# Mutating a nanobody against a DUF2249 domain-containing protein

The target was a DUF2249 domain-containing protein, and the sequence used may represent just one domain of it. The binder was a nanobody (VHH).

Target sequence: MSDTLDLRDIPAPKRHPKVHDAFGNLESGEALTLVNDHDPKPLFYEMQAEIADFDAERYEVEERGENEFVATLPKK

Starting nanobody: QVQLVESGGGLVRPGGSLRLSCAASGSISDLFIIGWYRQAPGKQRELVARIFSSGSINYADSVKGRFTISRDNAKNAVYLQMNSLKPEDTAVYYCNAFPLPDYRLEYWGQGTQVTVSS

The predicted pose of the binder on its target:
């Protein structure tokens, strides 16, 4: 089952709530993959600050195109 | 568009205090993240402190216990109270904001110089 969430299909005000919901549903050791139309810096900063089981040290982001950023959000 | 204007920088002796202010063109309460970075000559810009719309706050380890970020919605400003200043705090201090949780742009002020020297 794919753990990929494409935020580009979601209205901007709903994106962060969707990410938090999907991340909360992960089992320990799993990771959520996001696709976004820009580098999700504000989301990363928020999760690093507020989400204790977010493994910020293993967070990754890759720019695959001008409007395609793929981020990996691991759960401890 | 968000315009940010810093003030309150200056020359101060080691152990002294300064309070920086950041004013925003829009409502400060509408900003998702607002905070302070600093850059010393020849160094990379680094986080000092940030405050989230939720009220959560981050500080760089080097300033914990000495600096306090606060938000005053009535005055539409964010402040950085800097106590027990050290020469290594010398830098240009920039206000920075992410206006929305999922938005590609961030905004920077012009910077204010803080110099800590005897």
């Amino acid at each position: 089952m794919s753990d990929t969430l494409d935020l580009r299909d979601i209205p901007a005000p709903k994106r962060h709530p969707k990410v938090h919901d999907a991340f909360g549903n992960l089992e320990s050791g799993e990771a959520l993959t996001l696709v976004n139309d820009h580098d999700p810096k504000p989301l990363f900063y928020e999760m690093q600050a507020e989400i204790a089981d977010f493994d910020a040290e293993r967070y990754e982001v890759e720019e695959r195109g001008e409007n395609e950023f793929v981020a990996t959000l691991p759960k401890k | 568009q968000v315009q940010l204007v810093e003030s309150g920088g200056g020359l101060v002796r080691p152990g002294g205090s300064l309070r920086l202010s950041c004013a925003a063109s829009g409502s400060i309460s509408d900003l998702f993240i607002i905070g302070w970075y600093r850059q010393a000559p020849g160094k990379q810009r680094e986080l000092v402190a940030r405050i989230f719309s939720s009220g959560s706050i981050n500080y760089a380890d080097s300033v914990k216990g000495r600096f306090t970020i606060s938000r005053d919605n009535a005055k539409n400003a964010v402040y950085l109270q800097m106590n027990s200043l050290k020469p290594e705090d010398t830098a240009v201090y920039y206000c920075n904001a992410f206006p929305l949780p999922d938005y590609r742009l961030e905004y920077w002020g012009q910077g204010t110089q803080v110099t800590v020297s005897s």

The site comprised helical target residues (A12, P13, R15, H16, K41, P42, Y45, E46 and Q48 to E50), the strand residue N36, and the loop residues D37, H38, E66 and N67. Numbering runs sequentially along each chain and follows no antibody scheme.

No affinity measurement or experimental structure underlies what follows; structures and outcomes alike are predictions. Each mutant was made from the incumbent, the best design up to that point, and compared with it. All mutations were in the nanobody.

1. D102S, in CDR3, was predicted to bind worse. The aspartate had formed a salt bridge with target R15 and a hydrogen bond to target H38, while the mutant could not be placed reliably. Serine is shorter and uncharged, so it probably could not replace the carboxylate in this basic patch.

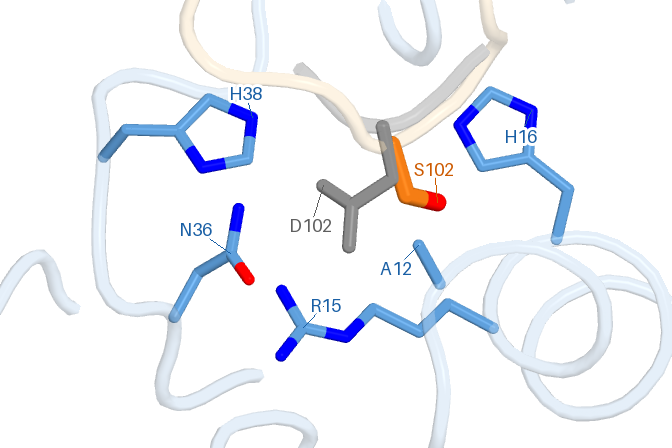
D102S is shown near target R15, H16 and H38, with the old side chain gray, the new one orange and target residues blue. Dashes in these pictures mark polar contacts in a single prediction; the text counts only contacts that most of the models share.

2. R104L, also in CDR3, underperformed in silico. The arginine had lain against target H38 and hydrogen-bonded to the target's N67 and D37 backbone. No dependable pose emerged for the mutant, plausibly because a leucine side chain cannot donate hydrogen bonds.

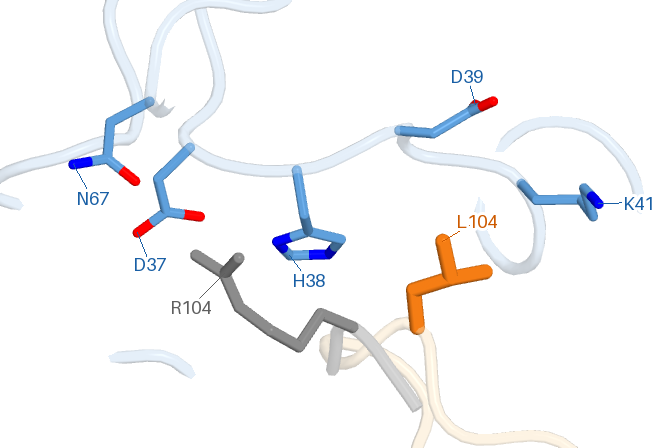
R104L is shown with target D37, H38 and N67.

3. With L100D, the modelled interface deteriorated. This CDR3 leucine had only grazed target P42, and the mutant's placement was uncertain, so the contacts do not explain the loss.

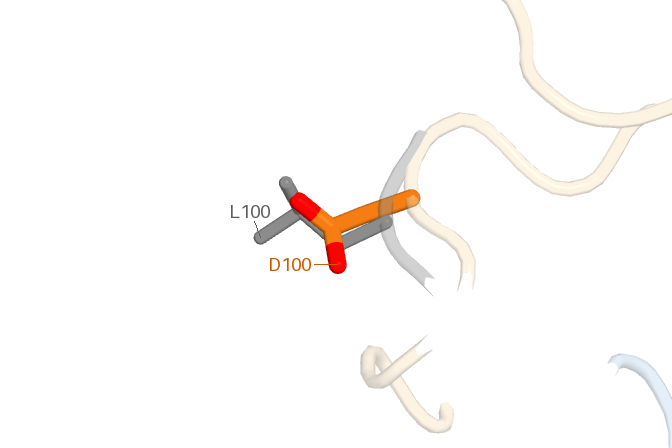
L100D is shown with no target residue close enough to be drawn.

4. I33S/F52G/N58L was predicted to be severely damaging. I33 in CDR1 had rested on target P42 and Y45, and F52 in CDR2 had covered target Y45, E46 and A49. N58, also in CDR2, had just brushed target A49. The mutant had no settled pose. Stripping nonpolar surface from the target's helix is a likely cause, though the mutations cannot be judged separately.

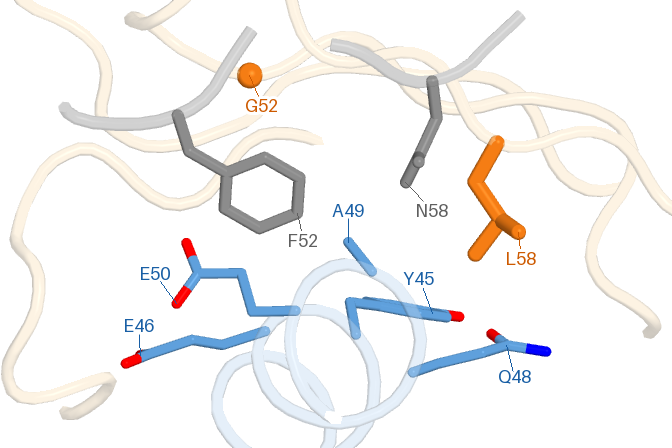
F52G and N58L are shown along target Y45, E46 and A49.

5. F52S/S54N/Y103L was predicted to bind far worse. It removed the F52 ring, altered a CDR2 serine that had hydrogen-bonded to target E50, and replaced a CDR3 tyrosine that had only skimmed target H38 and P42. The resulting complex was too uncertain to read, and any of the three could have contributed.

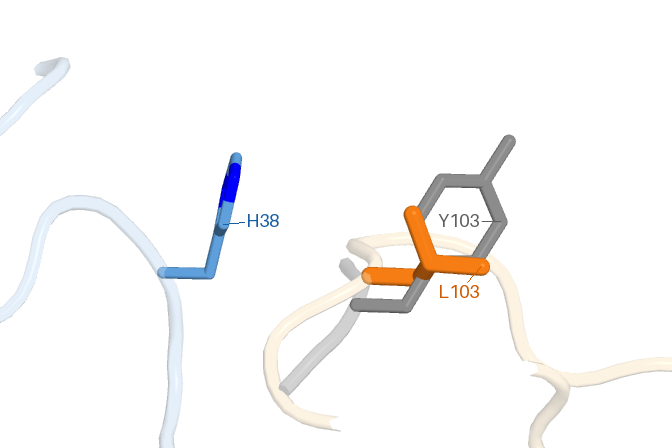
Y103L is shown beside target H38.

6. E106D, in CDR3, was predicted to be tolerated, performing about as well as the incumbent. The glutamate had formed a salt bridge with target K41, whereas the shorter aspartate made no lasting contact. Nanobody D102 also stopped packing against target H38. The K41 bridge therefore seemed dispensable, as solvent-exposed ion pairs often are. The incumbent kept E106.

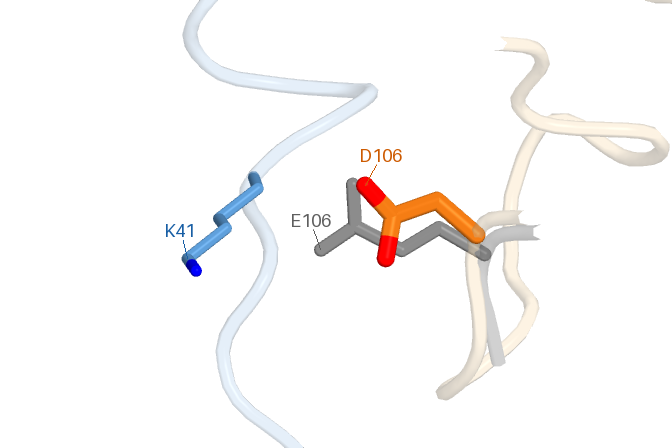
E106D is shown with target K41.

7. F52E underperformed by a wide margin in silico. The ring's contacts with target Y45, E46 and A49 gave way to an unresolved binding mode. This single mutation showed that position 52 mattered in its own right. Glutamate presumably both sacrificed nonpolar packing and brought negative charge near target E46 and E50.

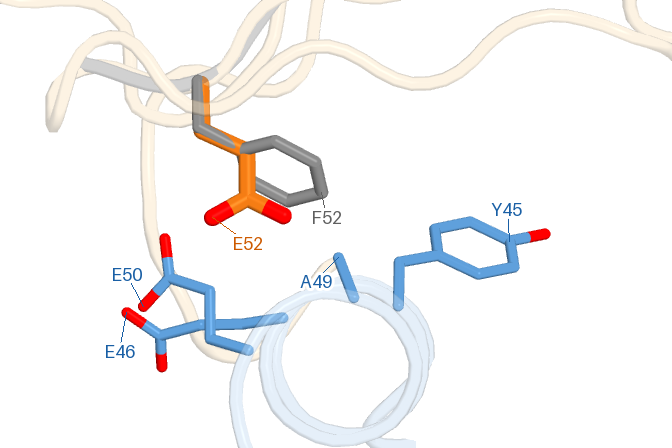
F52E, laid onto the earlier design's pose, is shown with target Y45, E46, A49 and E50.

8. The modelled interface deteriorated sharply with R50I/R104D/E106L. R50 in CDR2 had leaned on target Y45, R104 had bonded to target D37 and N67, and E106 had paired with target K41. No credible pose was found. An aspartate at 104 might be repelled by target D37, but that effect was not isolated.

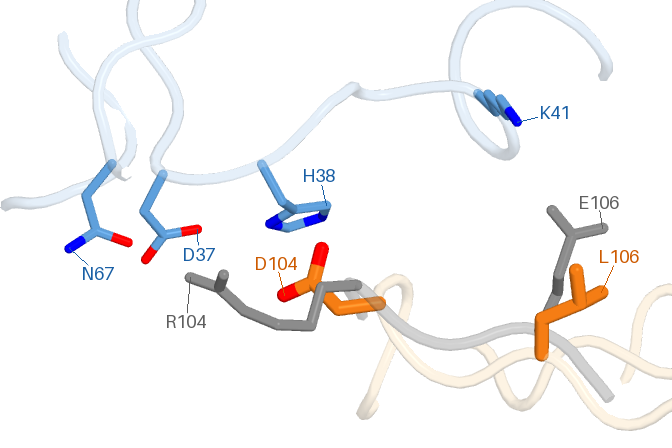
R104D and E106L, laid onto the earlier design's pose, are shown with target D37, H38, K41 and N67.

9. F52V/P101S/R104L was predicted to bind worse. It shrank the side chain facing target Y45, replaced a CDR3 proline whose backbone had hydrogen-bonded to target H16, and repeated R104L. The mutant's contacts could not be established. Since R104L had been unfavorable alone, little could be concluded about the other two mutations.

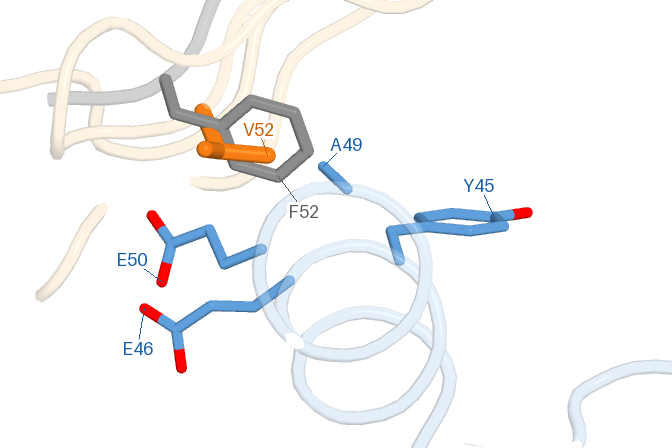
F52V is shown with target Y45, E46 and A49.

10. Y103S outperformed the incumbent in silico. Where the tyrosine had only skimmed target H38 and P42, the serine hydrogen-bonded to H38 through backbone atoms. Nanobody D102 traded its packing on H38 for a backbone hydrogen bond, and R104 gained a salt bridge with target D37. Removing an underused ring may have let CDR3 settle closer to the target loop. Y103S was carried forward as the new incumbent.

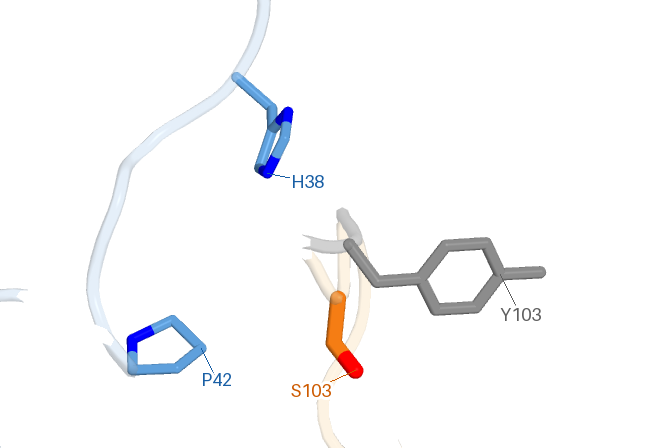
Y103S is shown with target H38 and P42.

11. S103F was predicted to be damaging. The backbone hydrogen bond to target H38 gave way to glancing contact with H38 and P42, much as with tyrosine. Nanobody R104 gained a hydrogen bond to target N67 but lost its bridge to D37. Phenylalanine lacks tyrosine's hydroxyl, which suggests that the bulky ring was the obstacle in both.

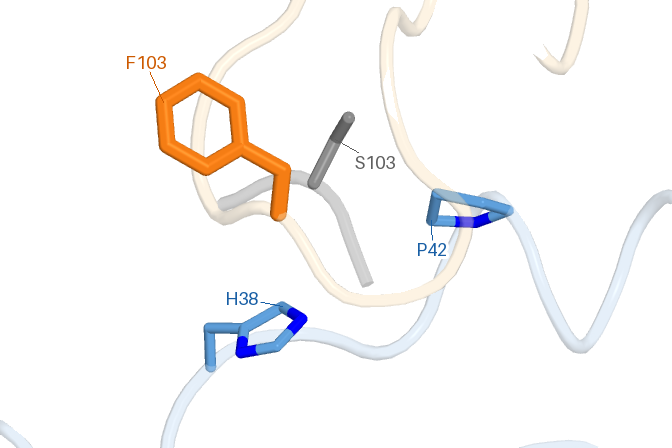
S103F is shown with target H38 and P42.

12. With F52P, the modelled interface deteriorated. Proline kept contact with target A49 but no longer reached Y45 or E46. Nanobody S56 lost its hydrogen bond and packing with target E50, forming a main-chain hydrogen bond with A49 instead. That new bond apparently could not make up for the reduced coverage of the helix.

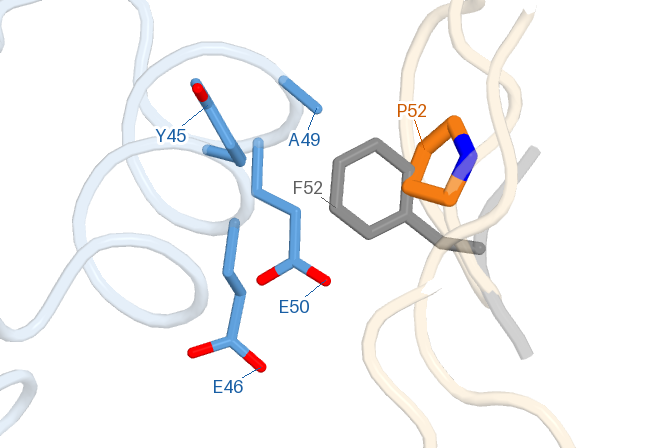
F52P is shown with target Y45, E46, A49 and E50.

13. S54G/P101F/S103E underperformed in silico. S54 had bonded to target E50 and P101 had engaged target H16, but neither replacement held a steady contact. E103 did hydrogen-bond to target H16 and H38, packing against both and P42. Meanwhile, nanobody D102 lost its salt bridge with target R15, its packing on A12 and its backbone bond to H38. The gains at one position seem to have been outweighed by losses around it.

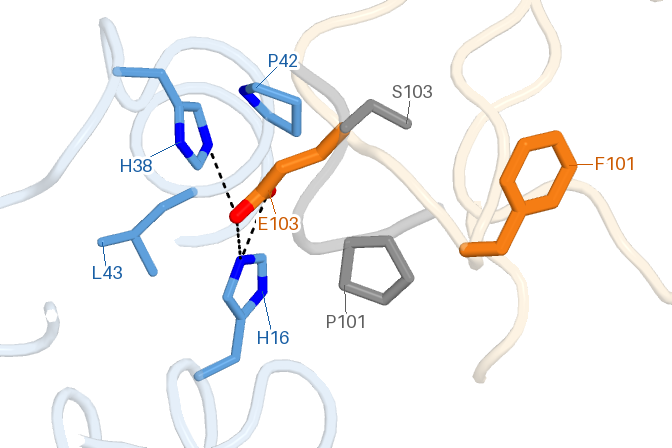
S103E and P101F are shown with target H16, H38 and P42.

14. F32L/N58L/P101H was predicted to bind far better. In CDR1, F32 had packed against target H16, P42 and E46, which L32 only brushed. L58 settled onto target A49, whereas the asparagine had scarcely reached Q48. H101 gave up the proline's contacts with target H16 and lay against A12 and P13.

Nanobody D102 gained hydrogen bonds to target H16 and N36 and packed on H16, while losing its A12 contact and its backbone bond to H38. R104 lost its salt bridge with target D37. A better-seated D102 and new packing at both ends of the site may explain the gain, but no single mutation can be credited. All three joined Y103S in the new incumbent.

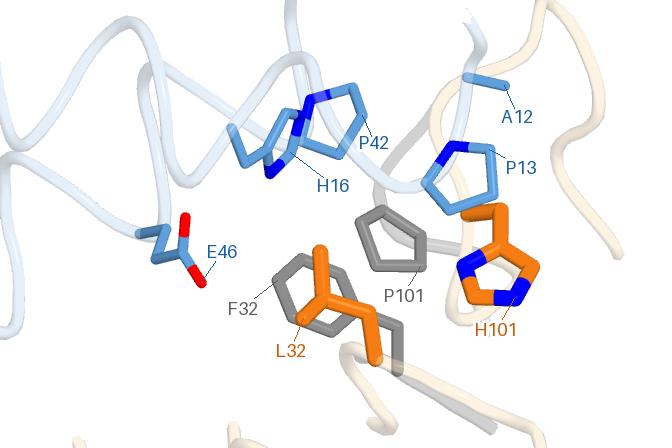
F32L and P101H are shown with target A12, P13, H16, P42 and E46.

15. D102H was predicted to be highly damaging. The aspartate had bridged to target R15 and hydrogen-bonded to H16, N36 and H38, whereas histidine held no stable contact. Removing the negative charge near target D37 evidently did not compensate. Together with D102S, this suggested a need for a compact carboxylate here.

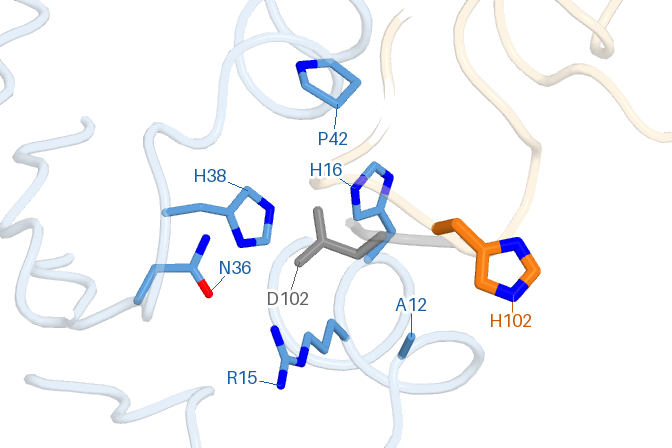
D102H is shown with target R15, H16, N36 and H38.

16. R50S/S54H/S56M was predicted to bind much worse. R50 had packed against target Y45, and both serines had hydrogen-bonded to target E50. The mutant found no reliable placement. Small hydroxyl groups may suit that glutamate better than bulkier side chains do, although losing R50 could equally have been responsible.

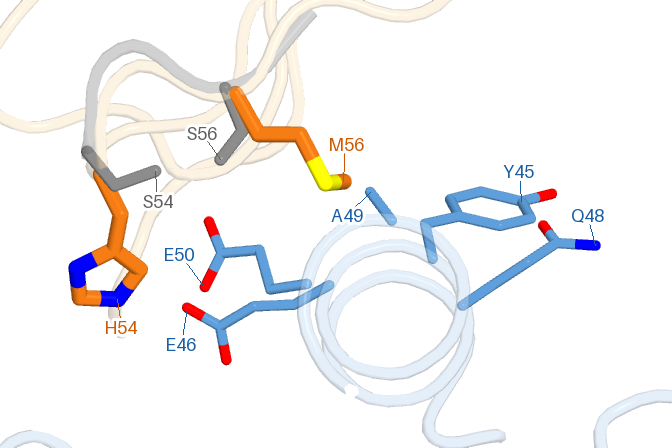
S56M and S54H, laid onto the earlier design's pose, are shown with target Y45, A49 and E50.

17. E106W underperformed badly in silico. The glutamate had paired with target K41, and with tryptophan the binding mode became uncertain. Because E106D had lost that bridge at no apparent cost, the likelier explanation is the bulk of the indole or the removal of negative charge near the lysine.

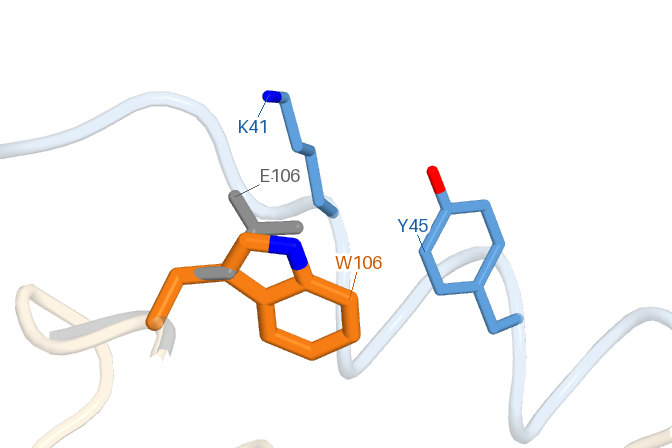
E106W, laid onto the earlier design's pose, is shown with target K41 and Y45.

18. The modelled interface deteriorated greatly with R50E/F98L/D102G. R50 had touched target Y45, F98 in CDR3 had packed against target K41, P42 and Y45, and D102 had held the polar network around target R15. No trustworthy pose remained. Losing D102 could plausibly account for much of this, leaving the other two mutations hard to judge.

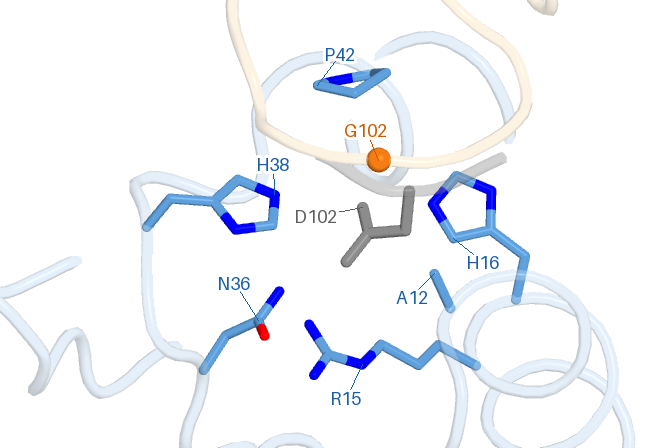
D102G, laid onto the earlier design's pose, is shown with target R15, H16, N36 and H38.

19. R50F/S56N/R104S was predicted to bind far worse. The original residues had engaged target Y45, E50 and the D37, H38 and N67 patch, respectively, and the mutant could not be positioned with confidence. Serine probably lacked arginine's reach at 104, but the three effects were inseparable.

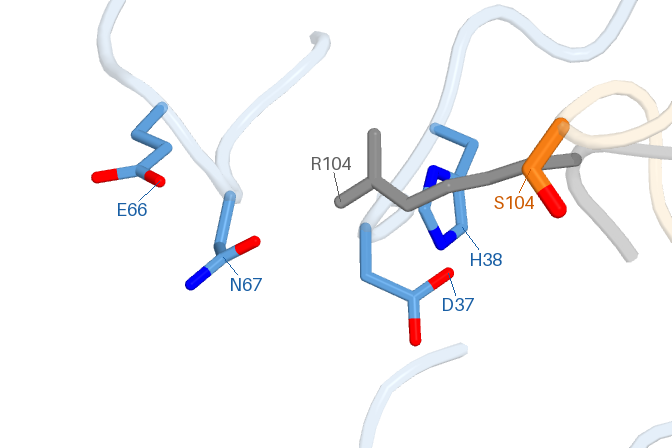
R104S is shown with target D37, H38 and N67.

The best design overall was mutant 14, which carried F32L/N58L/P101H/Y103S relative to the start. It was predicted to bind far better than the starting nanobody, and its interface was modelled with confidence.

Final nanobody: QVQLVESGGGLVRPGGSLRLSCAASGSISDLLIIGWYRQAPGKQRELVARIFSSGSILYADSVKGRFTISRDNAKNAVYLQMNSLKPEDTAVYYCNAFPLHDSRLEYWGQGTQVTVSS

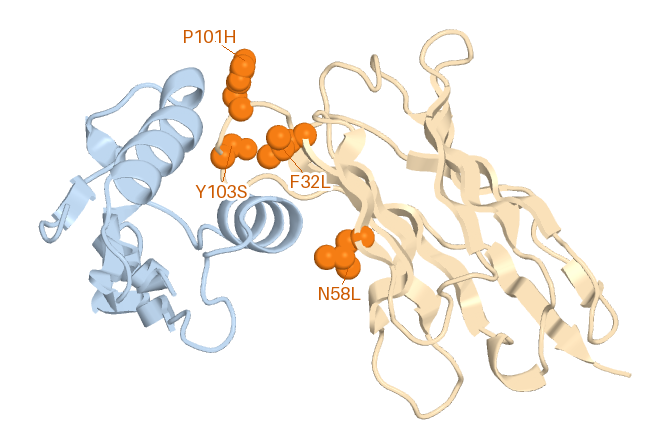
The whole final complex is shown with the target pale blue, the nanobody pale orange and the side chains that differ from the start as orange spheres.

Against this target, the predictions favored nonpolar cover for the helix bearing P42, Y45 and A49. Nanobody F52 was the best-supported part of that cover, with I33, R50, F98 and L58 alongside it, though those four were never tested singly. Nanobody S54 and S56 offered hydroxyls to target E50, and H101 packed against target A12 and P13, again without individual tests.

On the polar side of the site, the predictions favored aspartate at nanobody position 102 for target R15, H16, N36 and H38, and arginine at 104 for the target's D37 backbone and N67. Between them, a small serine at 103 allowed backbone bonding to target H38. Either acidic residue served at 106. The models argued against shrinking or charging F52, replacing D102 or R104, and placing an aromatic ring at 103, tryptophan at 106 or aspartate at 100.